The target is an anti-sigma factor antagonist from Variovorax.

Target sequence: MELRTEQLAEGIEKISLIGRLDSAGTQEIDMRFAALVATRKLLAVVDMSEVSFLASIGIRALITNARAQKQRGGEMALAGPPPLVADVLKVAGVDTIIPLYPDVDTAFSALKAGAE

Starting minibinder sequence: SKEEIERGDSTMLLKKLAKMYSKTKDKEAKARLKELIKEEIKNLEKFPNLSEETKKLIKEVKKLIAQ

Here is the predicted structure of the unmutated complex.
């Protein structure tokens, strides 16, 4: 499980998650993910295009960090999950808690427009 | 505290998954929800000092997915 960051614009970060968001994968990145999105205010695009598996612990980590970011006045959005991962997010109702977009560009545009 | 926040988030997710399970008619989606529910129950049961309310929730949800 790997985590990479890229600044898309001032105050807007892309956070790429690569691999399996199972028990081991989620534990490998949870401190770094929280440090990026749970401890400071920003607009975060979580790029899930390379997430290959999503377990309930991974779902909970996403919700926890999205709530923490919202409490700080920012926002977190999910972008580009592969079809099977997208189905899990929708089946679990995560898309009713965290905005879910088909790709990074769409998520970025939405977050930028909301910041205006 | 950190433990209280994590326990609360786990409890909330379990409630949401159970609600989705009850609402979902699609057989494949219900099976996926059942697996997610089982995972979150295991996670929640790892916490010390679960309230009686939370223990009751776990029991009810186990019964729900067992049919």
């Amino acid at each position: 499980m790997e985590l990479r960051t890229e600044q898309l614009a001032e105050g807007i970060e892309k956070i790429s998650l690569i691999g399996r968001l199972d028990s081991a994968g989620t534990q490998e990145i949870d401190m770094r993910f929280a440090a990026l999105v749970a401890t400071r205010k920003l607009l975060a695009v979580v790029d899930m295009s390379e997430v290959s598996f999503l377990a309930s612990i991974g779902i909970r980590a996403l919700i926890t960090n999205a709530r923490a970011q919202k409490q700080r006045g920012g926002e977190m959005a999910l972008a580009g999950p592969p079809p099977l991962v997208a189905d899990v997010l929708k089946v679990a109702g995560v898309d009713t808690i965290i905005p879910l977009y088909p790709d990074v560009d769409t998520a970025f545009s939405a977050l930028k427009a909301g910041a205006e | 505290s950190k433990e209280e926040i994590e326990r609360g988030d786990s409890t909330m997710l379990l409630k949401k998954l159970a609600k989705m399970y009850s609402k979902t008619k699609d057989k494949e989606a219900k099976a996926r929800l059942k697996e997610l529910i089982k995972e979150e129950i295991k996670n929640l049961e790892k916490f010390p000092n679960l309230s009686e309310e939370t223990k009751k929730l776990i029991k009810e949800v186990k019964k729900l997915i067992a049919q």

Every structure and outcome here comes from computational prediction, with nothing measured in an assay.

Round 1 substitutes D to R at position 9, in the binder's first helix, and predicted binding is reduced. In the starting design, D9 rests against the target's R60, hydrogen bonds to its T64 and forms a salt bridge with its R67. The arginine variant has no reliably predicted pose. Placing a positive charge between two target arginines probably turns attraction into repulsion. The starting design remains the running best.

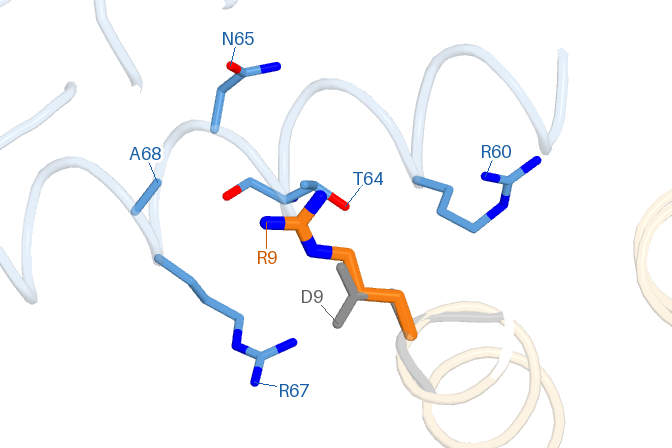
D to R at position 9, overlaid on the earlier pose, with the old side chain gray, the new one orange and target residues, including R60, T64 and R67, blue. Only one of the repeated predictions is pictured each time, with dashes for its possible hydrogen bonds; the discussion ignores those that don't recur across predictions.

Round 2 combines E to I at position 6, A to L at position 29, L to F at position 33 and E to N at position 40. Computed binding goes down. Of the original binder residues, E40 in the second helix is the most engaged, with hydrogen bonds to target S56 and a salt bridge to target R60. Binder L33 leans on target V91, while E6 and A29 only graze the target. The variant cannot be placed with confidence, and no single substitution can be blamed.

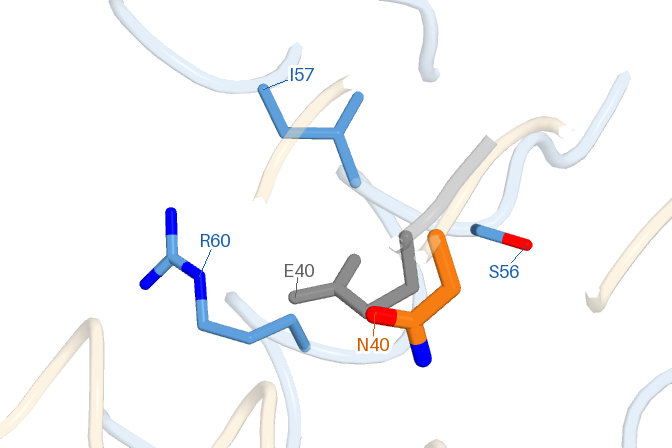
E to N at position 40, beside target S56, I57 and R60.

Round 3 makes K to T at position 16, L to V at position 36, E to Q at position 40 and N to D at position 43. Together they are predicted to impair binding severely. Binder K16 normally reaches target T96 and I97, L36 covers target A55, S56, I59 and V88, and both E40 and N43 engage target R60. Shortening the leucine while altering the polar contacts may remove too much at once, but there is no dependable pose to check this against.

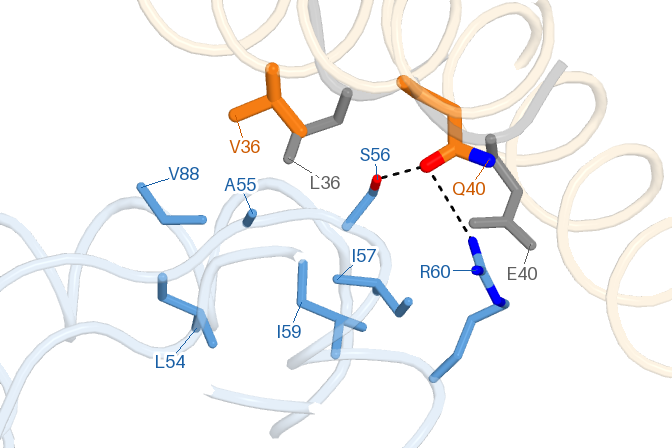
L to V at position 36 and E to Q at position 40, with target residues including S56, I59, R60 and V88.

In round 4 the substitution is M to N at position 20, and predicted binding is improved. The methionine only brushes the target from K90 to G93, where a helix runs into a loop. Asparagine hydrogen bonds to the backbone of target V91 and A92, so a short amide seems to suit this spot better than a flexible, greasy chain. Elsewhere, binder K2 gains a salt bridge with target D30, although binder E6 also comes close to that acid. The N20 design becomes the running best.

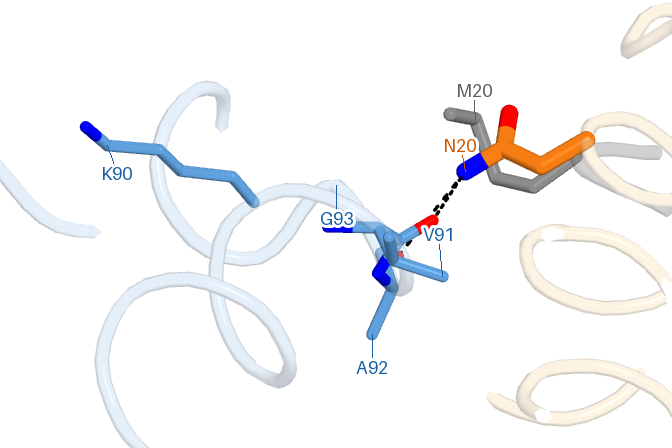
M to N at position 20, next to target K90, V91, A92 and G93.

Round 5 tries D to W at position 9. Computed binding drops steeply, and the binder's placement becomes uncertain. Tryptophan cannot replace the aspartate's salt bridge to target R67, and it brings a large ring to a site where a small side chain fits against target R60 and T64. Both replacements at this position remove the carboxylate, which suggests that the acid itself matters.

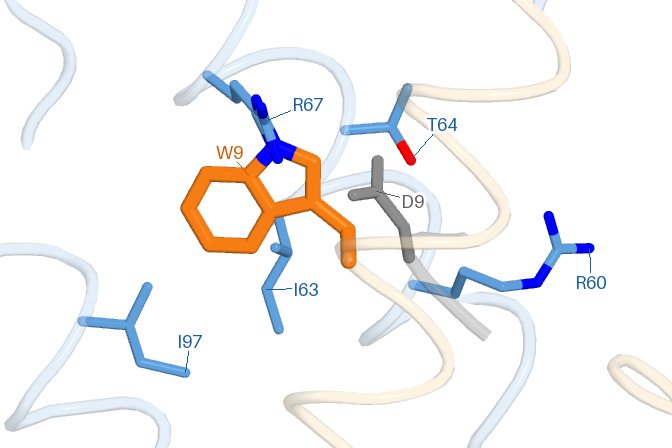
D to W at position 9, among target R60, I63, T64, R67 and I97.

Round 6 introduces E to Y at position 6, which is predicted to improve binding. The glutamate has mixed surroundings, pairing with target R60 while sitting near the like charge of target D30. Tyrosine hydrogen bonds to D30 and lies against the target's R60 and T64. The likely benefit is that a repulsion gives way to a hydrogen bond, with ring packing making up for the lost salt bridge. Y6 is carried forward with N20.

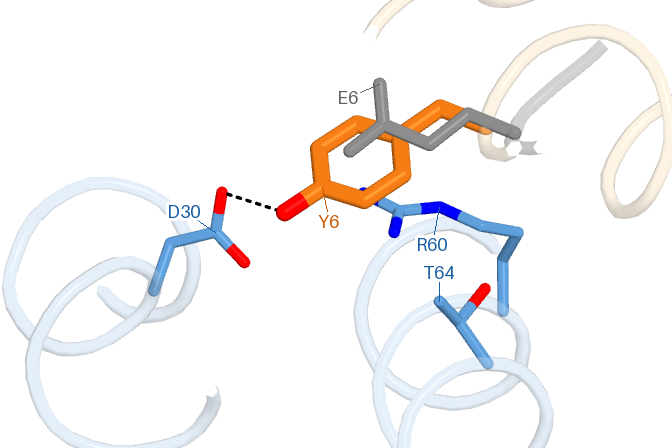
E to Y at position 6, with target D30, R60 and T64.

Round 7 brings Y to F at position 6, M to Q at position 12, K to L at position 16 and L to V at position 33. Predicted binding is greatly reduced. Lacking the hydroxyl, F6 cannot hydrogen bond to target D30, and it leaves target R60 and T64 for I57. Binder Q12 and V33 keep their respective target partners, I63 and V91, while L16 loses the hydrogen bond to target T96 and picks up target V94. Binder L36 also comes away from target S56 and V88. The missing hydroxyl is a plausible contributor, but this round does not isolate it.

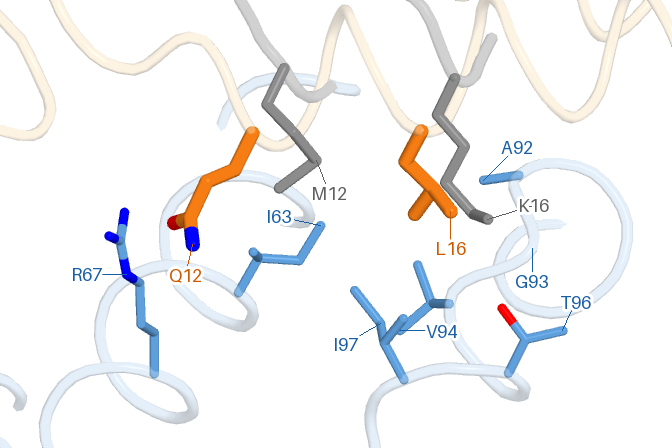
K to L at position 16 and M to Q at position 12, with target residues including I63, G93, V94, T96 and I97.

Round 8 combines L to G at position 13, L to F at position 17, N to W at position 20 and E to Y at position 39. Computed binding falls a long way. In the running best, L13 sits on target I59 and R60, L17 touches target A92, and N20 and E39 both hydrogen bond to the target's backbone. Glycine removes a packing side chain and tends to destabilize a helix, while the aromatics all need extra room. Any of these could explain why no convincing complex emerges.

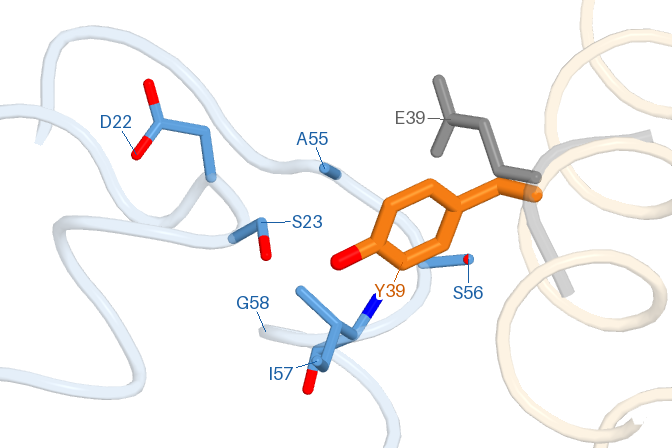
E to Y at position 39, overlaid on the earlier pose near target residues including A55, S56 and I57.

With N to I at position 20, round 9 sharply reduces predicted binding. Isoleucine's side chain cannot make the asparagine's hydrogen bonds to the backbone of target V91 and A92, and the variant has no trustworthy pose. Since methionine also does less well than asparagine, this position appears to favor hydrogen bonding over hydrophobic bulk.

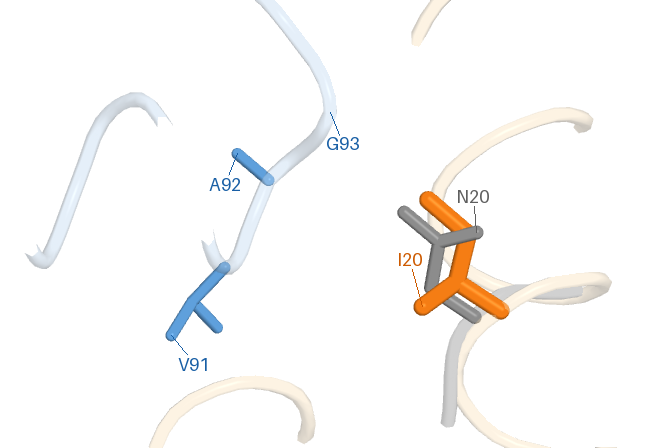
N to I at position 20, beside target V91, A92 and G93.

Round 10 tests L to I at position 13, and computed binding goes down markedly. The leucine nestles against target I59 and R60. Isoleucine has the same volume but branches next to the backbone, which may fit less well here and is less favorable in a helix. The variant's position on the target is too uncertain to confirm that reading.

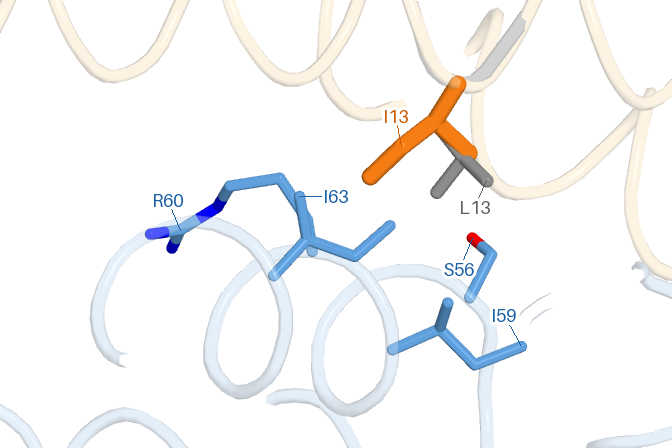
L to I at position 13, overlaid on the earlier pose with target S56, I59, R60 and I63.

Round 11 makes E to T at position 40, and computed binding goes up. Threonine keeps both the backbone and side-chain hydrogen bonds to target S56, and neighboring binder E39 gains a hydrogen bond to the same serine. By this stage E40 no longer has its original salt bridge to target R60, so its charge may be dispensable, and a short hydroxyl side chain may serve the serine more neatly. T40 joins Y6 and N20 in the running best.

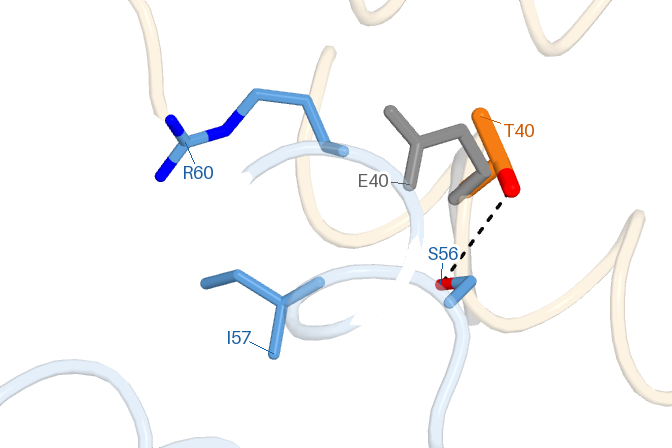
E to T at position 40, with target S56, I57 and R60.

In round 12, Y to L at position 6 is predicted to impair binding. Leucine still touches target R60 but gives up the packing on target D30 and T64, along with the hydrogen bond to D30. Binder S10 gains a hydrogen bond to R60, while binder T40 loses one to target S56. Hydrophobicity alone seems insufficient at position 6, where tyrosine offers both reach and a polar tip.

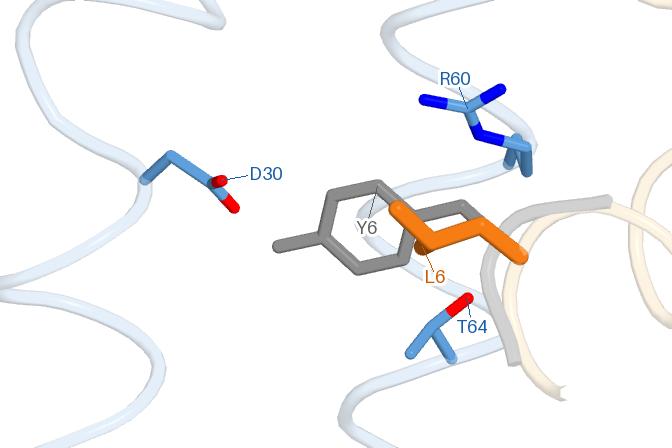
Y to L at position 6, near target D30, R60 and T64.

Round 13 repeats L to I at position 13, now in the design carrying T40. Predicted binding is again reduced, though less severely. This time the isoleucine can be placed, and it touches target I59, R60 and I63, where the leucine touches only I59. Those local contacts do not explain the decline. However, binder M12 shifts from target I63 to R67, T40 loses a hydrogen bond to target S56, and N43 parts from target I57, so the branched side chain may disturb how the helices sit.

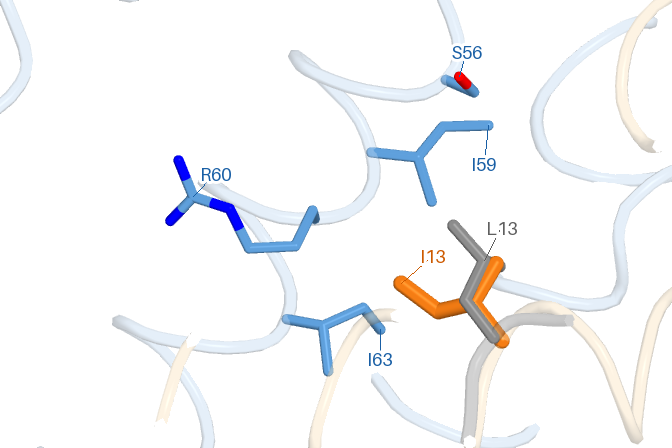
L to I at position 13, among target S56, I59, R60 and I63.

Round 14 combines K to L at position 16, K to R at position 19, R to I at position 32 and E to Q at position 39. The set is predicted to improve binding. At position 32, a salt bridge to target D87 is exchanged for packing on target V91, which binder A29 now contacts too. L16 keeps only the lysine's contact with target G93, Q39 retains the hydrogen bond to the backbone of target S56, and R19 makes no lasting contact. Binder L13 adds target I63, while N20 lets go of the V91 backbone but holds on to that of target A92. Better hydrophobic cover of V91 is a reasonable explanation, although the credit cannot be assigned to any one substitution. All four enter the running best.

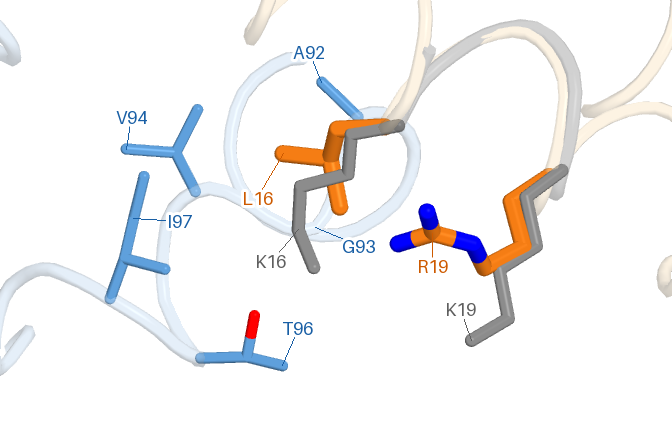
K to L at position 16 and K to R at position 19, with target A92, G93, V94, T96 and I97.

Round 15 substitutes L to Y at position 33, and predicted binding is much reduced. The tyrosine still lies on target V91 and even adds a hydrogen bond to its backbone. Meanwhile, binder N20 loses its bond to the backbone of target A92, and binder L13 loses target R60 and I63. The larger ring probably displaces the first helix, costing more than the new hydrogen bond provides.

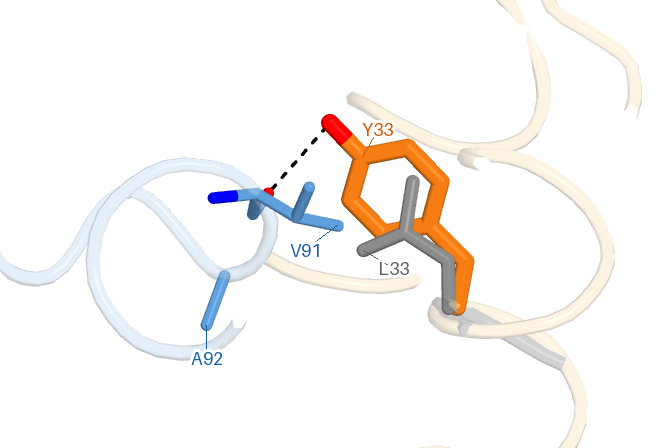
L to Y at position 33, beside target V91 and A92.

Round 16 tries A to E at position 29, leaving predicted binding essentially unchanged. Either residue touches target V91, and the glutamate finds no charged partner on the target. Presumably the base of the side chain makes the contact while the carboxylate faces solvent. The running best keeps A29.

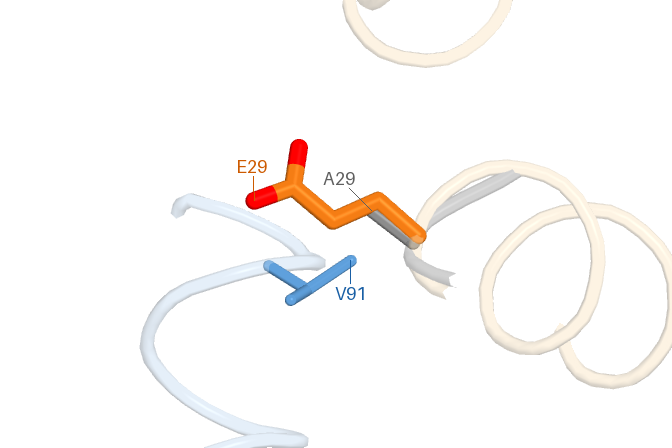
A to E at position 29, next to target V91.

In round 17 the substitution is N to Q at position 43, and computed binding holds about level. The longer amide preserves the hydrogen bond to target S56 and adds a contact with target I57, with no evident benefit. Either amide seems adequate, and N43 stays.

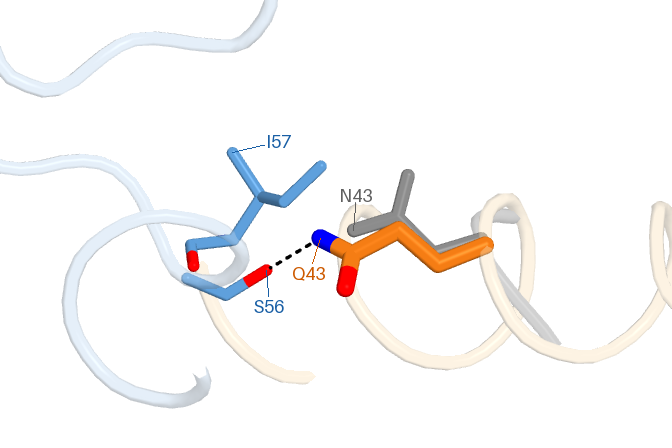
N to Q at position 43, with target S56 and I57.

Round 18 makes L to M at position 16. Predicted binding is about the same. Methionine keeps the contact with target G93 and extends to target I97, while binder Q39 picks up target A55. The added contacts bring no clear gain, suggesting that this position accepts either hydrophobic side chain. L16 is retained.

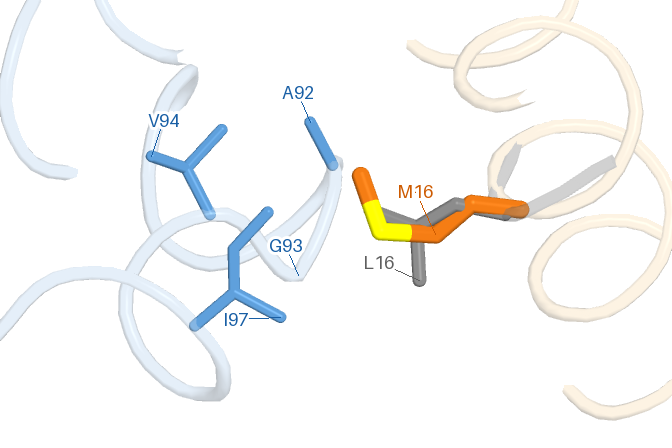
L to M at position 16, near target A92, G93, V94 and I97.

The best design overall is the one from round 14, with a confidently modelled interface and predicted binding far better than that of the starting design. It differs from the start in carrying Y6, L16, R19, N20, I32, Q39 and T40.

Final sequence: SKEEIYRGDSTMLLKLLARNYSKTKDKEAKAILKELIKQTIKNLEKFPNLSEETKKLIKEVKKLIAQ

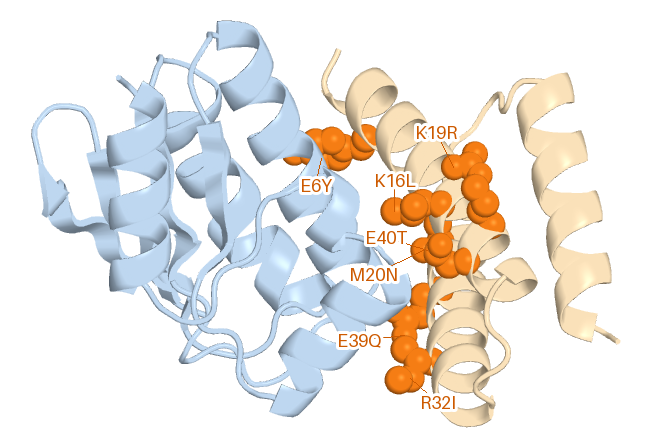
The whole final complex, with the target pale blue, the binder pale orange and the side chains that differ from the start shown as orange spheres.

Against this target, the predictions favor a hydrophobic center with well-matched polar groups around it. In the center, binder L13 covers target S56, I59, R60 and I63, and binder L36 covers target S56, I59 and V88. Position 13 prefers leucine even to isoleucine, whereas position 36 is never tested alone. Alongside them, aliphatic side chains at binder positions 29, 32 and 33 surround target V91, and binder L16 and L17 meet target G93 and A92.

Around that center, the predictions favor a tyrosine at position 6 to reach target D30, an aspartate at position 9 for target T64 and R67, and an asparagine at position 20 for the target backbone near A92. Target S56 is well served by neutral hydrogen-bonding residues: threonine at position 40, with amides at 39 and 43. There is some freedom at binder positions 16, 29 and 43, where the single substitutions tried make little computed difference.

The choices to avoid, as modelled, are a positive charge or bulky ring at position 9, a purely hydrophobic side chain at 6 or 20, branching next to the backbone at 13 and a large aromatic at 33. A contact gained at one position is worth having only if the rest of the predicted interface does not pay more for it.